# Fitting a minibinder to a KaiB domain

The starting design is a 91-residue minibinder that sits edge to edge with its target, a bacterial KaiB domain-containing protein. Its fourth strand pairs with a target strand, while its second helix lies against neighbouring loops.

Target sequence: MDETPRRTYVLRLYVTGTTARSVHAISNARRICDAHYTDDYELEVIDLYQHPEAAREHQIIAAPTLVKIMPGPIRRIIGDLSDEPRALEALGIVQRKSTNRTGKDD

Starting binder: GFYWGGFEARAPNGILTLTYGEAMYVLIFKSPEQAEIAYDFAIEVMKAASEKKRLRAFKKVIKKLWEAQKLPLKEFKKAIKKAKKELLKEQ

Co-folded model of the target and the binder:
Amino acid sequence: MDETPRRTYVLRLYVTGTTARSVHAISNARRICDAHYTDDYELEVIDLYQHPEAAREHQIIAAPTLVKIMPGPIRRIIGDLSDEPRALEALGIVQRKSTNRTGKDD
Amino acid sequence: GFYWGGFEARAPNGILTLTYGEAMYVLIFKSPEQAEIAYDFAIEVMKAASEKKRLRAFKKVIKKLWEAQKLPLKEFKKAIKKAKKELLKEQ
């Protein structure tokens, strides 16, 4: 079957119904993908209340969680993506470099 | 960064990345201080867990951090202190 991705960026957003965090996550994820991936992404929104079994595929522990499936490595960003600069950094979309003071990064 | 028994933790610029095996989770807190507190909490719990219990401990760390994610700093510290007590007891 067709195993080749049709877009460079493949993402899945796991939510739980229409909670405020879920609604914000959907809006924020779409905005971020449109702005930084343009038309070269696939974003699927999965409601775990309708599809509870879906959580196992990517080991979803909490919702909302945005999973960046492609390109690897797979990253699971927990929360509603409301802090956009840090969400971009978490997605690997580093546009501006702030001074790195004392992070726990070696 | 911290590396221990299949567990990895990093917390640059207020972004906490926790990995167990190949599964990477990223959490963003309201302040960098919270990310550093979360980093230390995760390491303490994971170092206390036996190899057999590490996956379960890891999932509980993620869940506790998610529950506290939106709290202001004072309440966050309180929630993490309680979570640490609880999870270390389960080792």
């Amino acid at each position: 079957m067709d195993e080749t991705p049709r877009r460079t960026y493949v993402l899945r957003l796991y939510v739980t119904g229409t909670t405020a965090r879920s609604v914000h996550a959907i809006s924020n994820a779409r905005r971020i993908c449109d702005a930084h991936y343009t038309d070269d992404y696939e974003l699927e929104v999965i409601d775990l209340y309708q599809h509870p079994e879906a959580a196992r595929e990517h080991q979803i522990i909490a919702a909302p969680t945005l999973v960046k499936i492609m390109p690897g490595p797979i990253r699971r960003i927990i929360g509603d993506l409301s802090d956009e600069p840090r969400a971009l950094e978490a997605l690997g979309i580093v546009q501006r470099k702030s001074t790195n003071r004392t992070g726990k990064d070696d | 960064g911290f590396y221990w028994g299949g567990f990895e933790a990093r917390a640059p610029n207020g972004i906490l990345t926790l990995t167990y095996g190949e599964a990477m989770y990223v959490l963003i807190f309201k302040s960098p201080e919270q990310a550093e507190i979360a980093y230390d909490f995760a390491i303490e719990v994971m170092k206390a867990a036996s190899e057999k219990k590490r996956l379960r401990a890891f999932k509980k760390v993620i869940k506790k951090l998610w529950e506290a994610q939106k709290l202001p700093l004072k309440e966050f510290k309180k929630a993490i202190k309680k979570a640490k007590k609880e999870l270390l007891k389960e080792q």

Nothing here has been measured at the bench: structures and binding outcomes alike are computed. Each candidate is made from the best design so far, the current lead, and compared with it.

## 1. A23T

Does A23T give the target a stronger partner than the starting design? No, the prediction is a much weaker one. The binder's Ala23, on the fourth strand, only grazes target Gln59 and Arg76. With threonine, the binder cannot be placed reliably. A polar side chain that branches next to the backbone may fit this spot poorly.

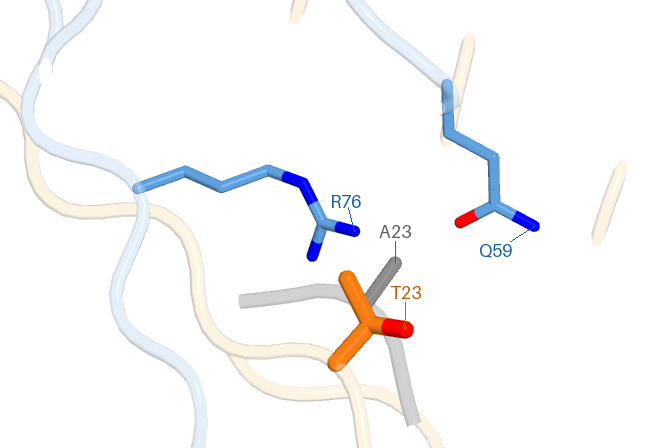
A23T, with the old side chain in gray, the new one in orange, and target Gln59 and Arg76 in blue. In every panel, a dashed line is a polar contact in that particular model; the description keeps to bonds found in a majority of the models.

## 2. N13D

How does N13D look for binding? Poor: predicted binding deteriorates sharply. The binder's loop residue Asn13 makes a backbone hydrogen bond with target Arg86 and also bonds to Glu89. Aspartate keeps the first link but puts a negative charge beside Glu89, so repulsion is a likely cause. Binder Met24 also loses contact with target Arg75.

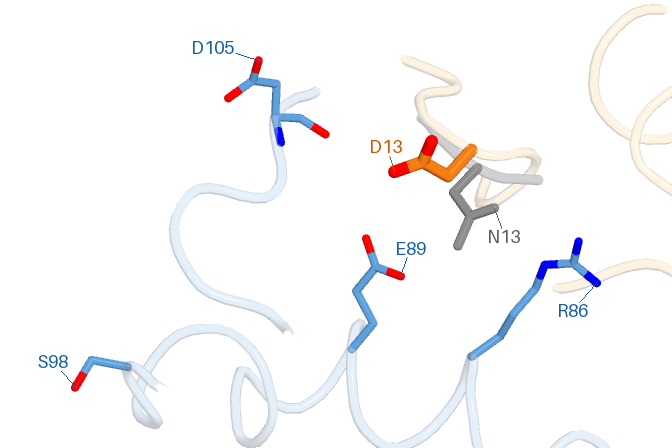
N13D beside target Arg86 and Glu89.

## 3. Y25R

Does Y25R weaken or strengthen binding? It weakens it greatly in the model. On the binder's fourth strand, Tyr25 rests against target Ile61, Arg76 and Ile78 and hydrogen-bonds to the backbone of Gln59. Arginine yields no dependable complex, plausibly because it trades a flat ring for a positive charge near Arg76.

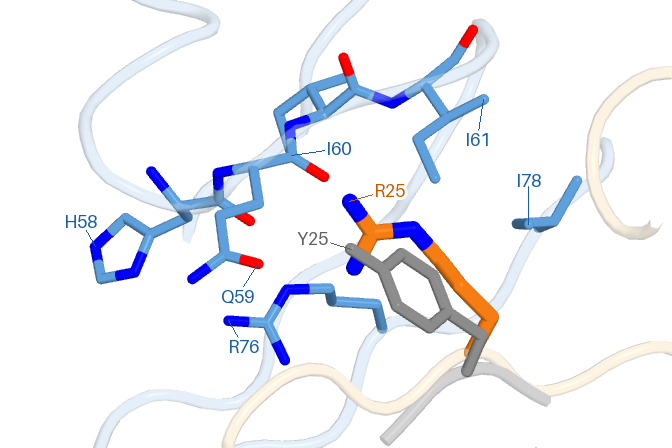
Y25R overlaid on the earlier pose, with target Gln59, Ile61, Arg76 and Ile78.

## 4. I62D

Is the binder a stronger partner with I62D? No, it is predicted to be far weaker. Its Ile62, on the second helix, makes a hydrophobic contact with target Ile61. Aspartate leaves the docking uncertain, probably because burying a charge against a hydrocarbon side chain is costly.

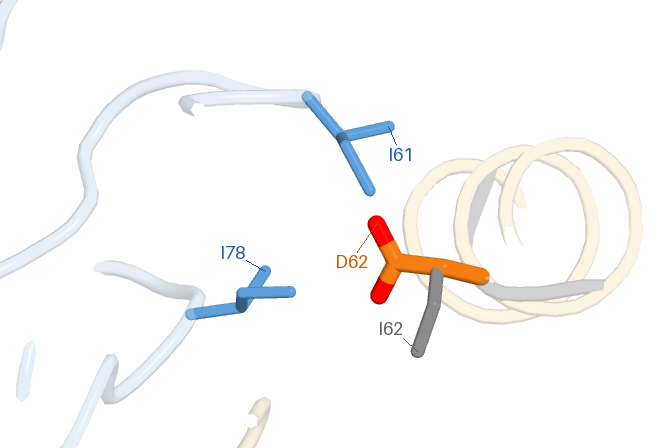
I62D overlaid on the earlier pose, with target Ile61 and Ile78.

## 5. M24W

How does binding fare with M24W? Badly, with a steep computed decline. The binder's Met24 pairs its backbone with target Arg76 and lays its side chain along Arg75. No convincing arrangement emerges with tryptophan, whose rigid rings may not fit where flexible methionine does.

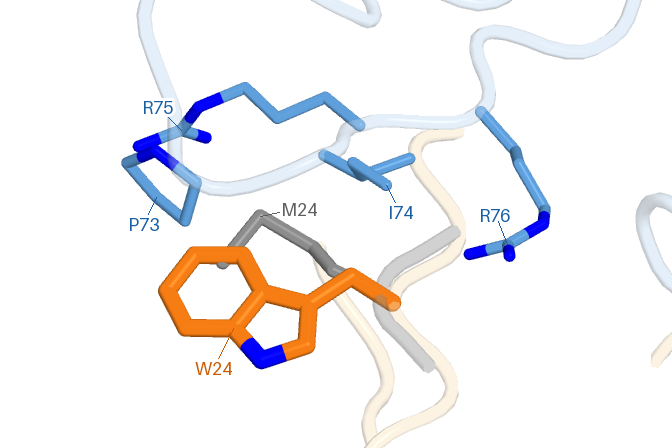
M24W beside target Pro73, Ile74, Arg75 and Arg76.

## 6. K63R

Does K63R loosen or tighten the hold on the target? It tightens the predicted hold, and this candidate becomes the current lead. Lys63, on the binder's second helix, only brushes target Ile61. Arginine settles against that residue and hydrogen-bonds to its backbone. Since the charge is unchanged, longer reach and additional hydrogen-bond donors probably explain the gain.

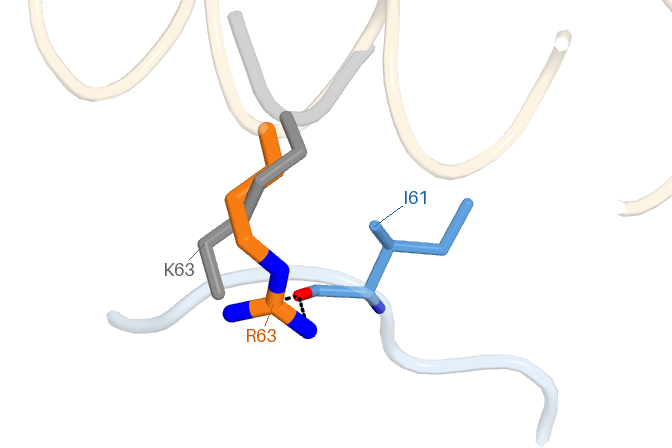
K63R beside target Ile61.

## 7. G14Q

Does G14Q make a stronger partner than the current lead? No, a much weaker one is expected. Gly14 sits in a binder loop, just within reach of target Arg86, and the glutamine variant finds no clear seat. The loop may need glycine's unusual backbone freedom, or lack room for a sizeable side chain.

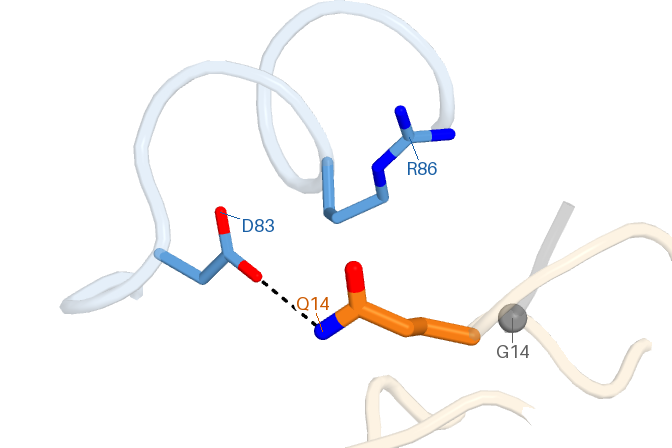
G14Q beside target Asp83 and Arg86.

## 8. Q69K

What is the outlook for Q69K? Poor: modelled binding falls a long way. Gln69, at the end of the binder's second helix, hydrogen-bonds to the backbone of target Ile78. With lysine, the binding mode is unresolved. It may miss that bond while bringing positive charge close to target Arg21.

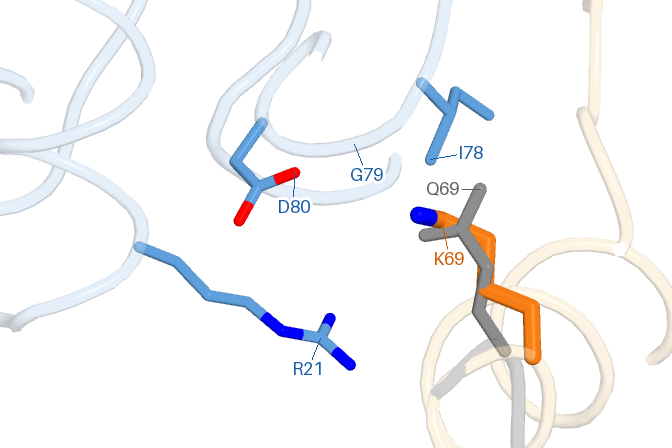
Q69K overlaid on the earlier pose, with target Arg21 and Ile78.

## 9. I28K and R63F

Do I28K and R63F together weaken or strengthen binding? They severely weaken predicted binding. The binder's Ile28, on the fourth strand, nestles among target Asp83, Arg86 and Ala87, while its Arg63 holds target Ile61. The variant has no trustworthy placement. Lysine may repel Arg86, and phenylalanine cannot make arginine's hydrogen bond, but the effects cannot be separated.

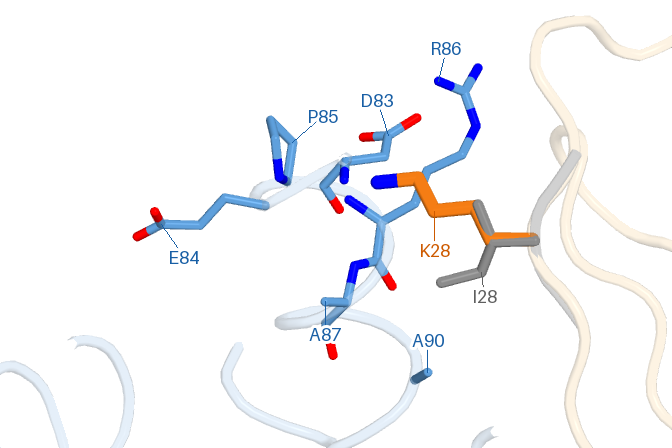
I28K overlaid on the earlier pose, with target Asp83, Arg86 and Ala87.

## 10. I15Q and I62S

Do I15Q and I62S offer the target a stronger partner? No, the model gives a far weaker one. Binder Ile15, on the third strand, leans on target Arg86 and Glu89, and binder Ile62 meets target Ile61. With both made polar, no reliable complex appears. Lost hydrophobic contact at either site could be responsible.

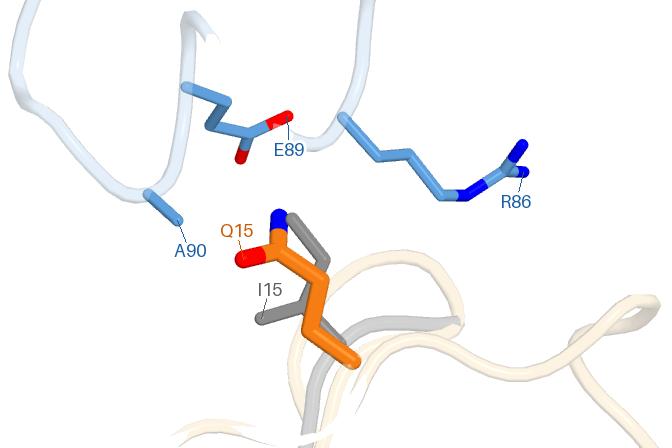
I15Q overlaid on the earlier pose, with target Arg86, Glu89 and Ala90.

## 11. F58S and W66A

How do F58S and W66A look for binding? Unremarkable: predicted binding is about the same, and neither edit is kept. Both lie on the binder's second helix. Phe58 skims target Ile61, whereas serine makes no lasting contact. Trp66 covers target Arg21, Ala62, Ala63 and Ile78, with hydrogen bonds to Arg21 and Ala63, whereas alanine retains only glancing contacts.

Binder Lys70 gains a contact with target Arg21, but the contacts do not really explain why losing so much costs so little.

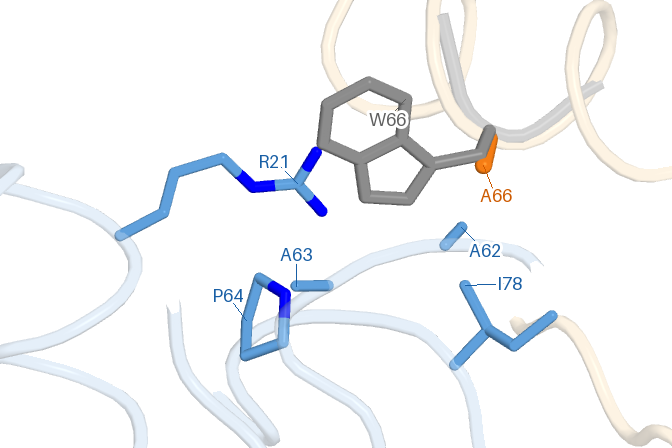
W66A beside target Arg21, Ala62, Ala63 and Ile78.

## 12. A23L

Does A23L weaken or strengthen the interaction? It strengthens it in the prediction, and joins K63R in the current lead. Where the binder's alanine hardly reaches target Gln59, leucine lies against it, and binder Lys59 gains a hydrogen bond to the same residue. Unlike threonine, leucine is nonpolar and branches farther from the backbone, which may let it fill the gap without crowding the strand.

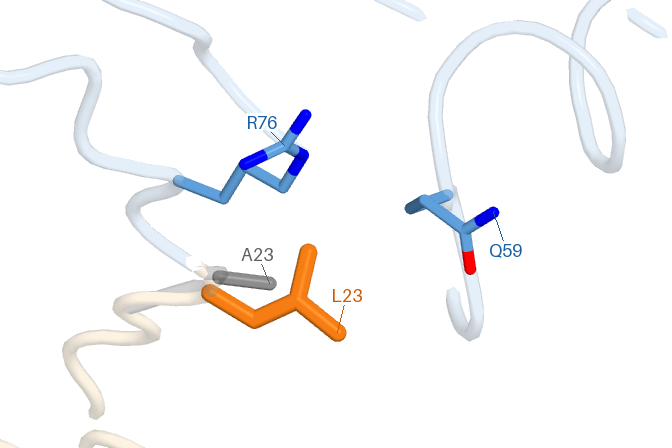
A23L beside target Gln59 and Arg76.

## 13. V26A

Does V26A produce a stronger partner? No, computed binding is much weaker. The binder's Val26 pairs its backbone with target Arg76 and Ile78 and touches Ile77. Alanine keeps all of this, but binder Arg63 lets go of target Ile61, and binder Gln69 loses its bond to target Ile78. Although binder Trp66 picks up target Gly79, the losses suggest that valine's bulk helps seat the wider interface.

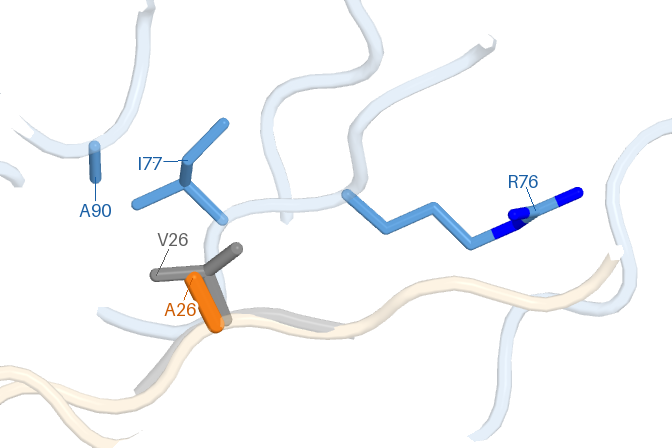
V26A beside target Arg76, Ile77 and Ala90.

## 14. N13T and L23R

How does binding fare with N13T and L23R? Poorly, with a large predicted drop. Binder Thr13 keeps the hydrogen bond to target Glu89 but loses the backbone bond with Arg86. Binder Arg23 still touches target Gln59, yet binder Lys59 loses its bond there, and binder Arg63 no longer rests against target Ile61. Either edit, or both, could be at fault.

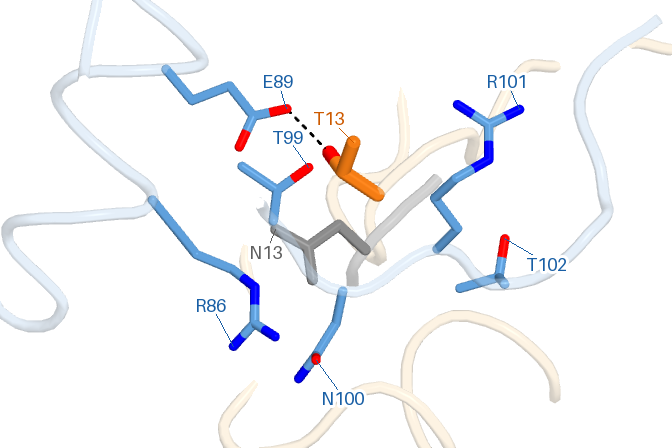
N13T beside target Arg86 and Glu89.

## 15. P12R and K70D

Do P12R and K70D loosen or tighten binding? They tighten it in the model, and both enter the current lead. On the binder's second strand, Pro12 touches target Asp105, while arginine just brushes target Glu89. In the loop after the second helix, binder Lys70 contacts target Arg21, forms a salt bridge with Asp80 and hydrogen-bonds to Ser82. Aspartate exchanges these for a salt bridge with Arg21, and binder Gln69 gains packing against target Ile78.

Offering Arg21 an opposite charge is a plausible benefit, though neither edit is tested alone.

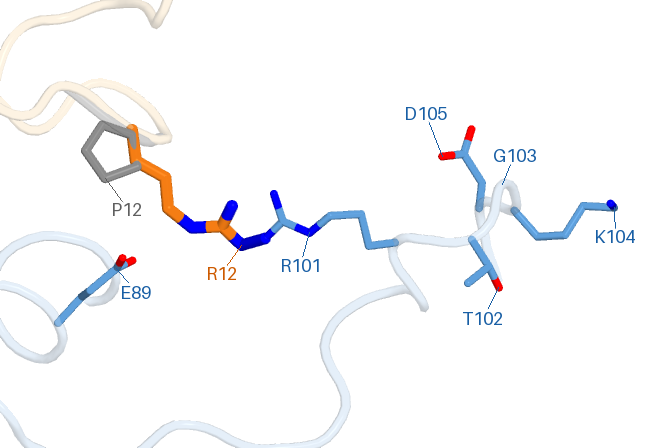
P12R beside target Glu89 and Asp105.

## 16. G14Y

Does the target get a stronger partner from G14Y? No, a far weaker one is predicted. The binder's Gly14 makes only slight contact with target Arg86, and tyrosine, like glutamine, leaves the complex ill-defined. Similar results from such different side chains point to limited space or loop geometry.

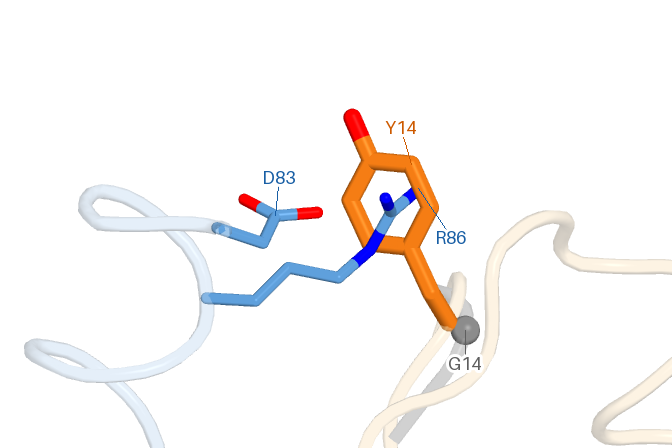
G14Y overlaid on the earlier pose, with target Asp83 and Arg86.

## 17. R12K

What is the outlook for R12K? Uneventful: expected binding is essentially unchanged, so the current lead keeps arginine. Binder Arg12 only grazes target Glu89, and lysine has no persistent target contact. The choice between these positive side chains seems unimportant at the rim of the interface.

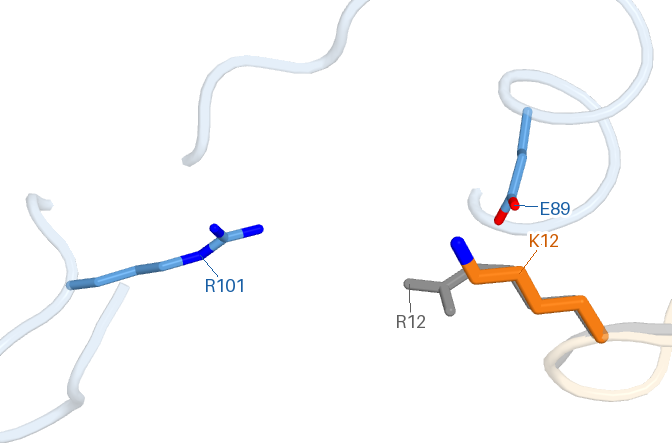
R12K beside target Glu89 and Arg101.

## 18. Y25A

Does Y25A weaken or strengthen binding? It weakens modelled binding drastically. Alanine removes both the binder ring that covers target Ile61, Arg76 and Ile78 and the hydroxyl that can bond to the backbone of Gln59. No well-defined complex remains. Together with Y25R, this suggests that tyrosine's own contacts matter, beyond any penalty for added charge.

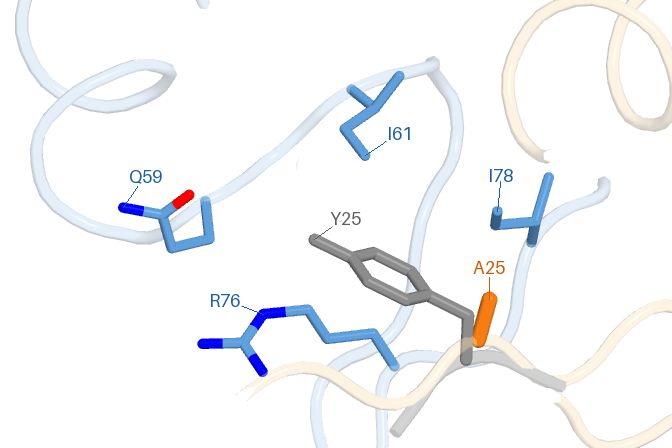
Y25A overlaid on the earlier pose, with target Gln59, Ile61, Arg76 and Ile78.

## 19. L23F and L27D

Do L23F and L27D make a stronger partner than the current lead? No, the prediction is much weaker binding. On the binder's fourth strand, Leu23 meets target Gln59 and Leu27 meets target Ile78. The variant cannot be docked with confidence. Aspartate is an unlikely match for Ile78 and phenylalanine may be too bulky, but their shares of the loss are unknown.

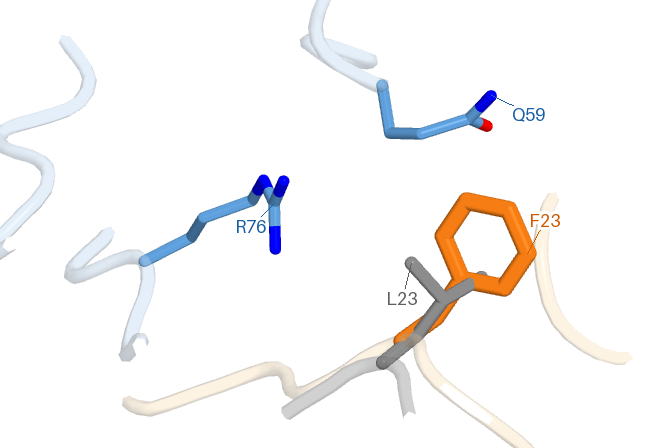
L23F overlaid on the earlier pose, with target Gln59 and Arg76.

## What this target wants

The best design overall carries P12R, A23L, K63R and K70D, and is predicted to bind far better than the start.

Final binder: GFYWGGFEARARNGILTLTYGELMYVLIFKSPEQAEIAYDFAIEVMKAASEKKRLRAFKKVIRKLWEAQDLPLKEFKKAIKKAKKELLKEQ

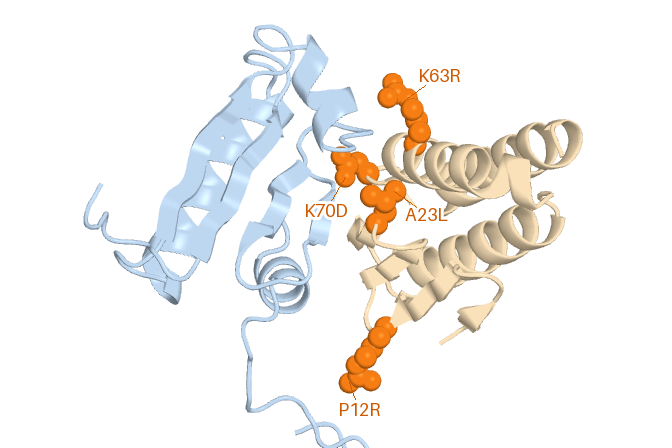
The final complex, with the target in pale blue, the binder in pale orange and the side chains that differ from the start as orange spheres.

The predictions favor a binder strand that pairs with the target's backbone at Arg76 and Ile78 and carries well-fitted, largely hydrophobic side chains. Single edits support the binder's Leu23, Met24, Tyr25 and Val26. Its Ile15, Leu27 and Ile28 extend that surface, though the evidence for them comes from paired edits.

From the binder's second helix, the models favor hydrophobic Ile62 and hydrogen-bonding Arg63 against target Ile61, with neutral Gln69 bonding to target Arg21 and the backbone of Ile78. In the binder's loops they favor Asn13, Gly14 and, less certainly, an acidic residue at 70 facing target Arg21. Binder position 12 accepts either arginine or lysine, and Trp66, despite its broad contact, can be trimmed along with Phe58 with little predicted change.

The changes to avoid, by these predictions, are putting charge against target Ile61 or Ile78, placing like charges near target Glu89 or Arg21, adding bulk at binder positions 14 or 24, using threonine at 23, and shrinking the binder's Tyr25 or Val26.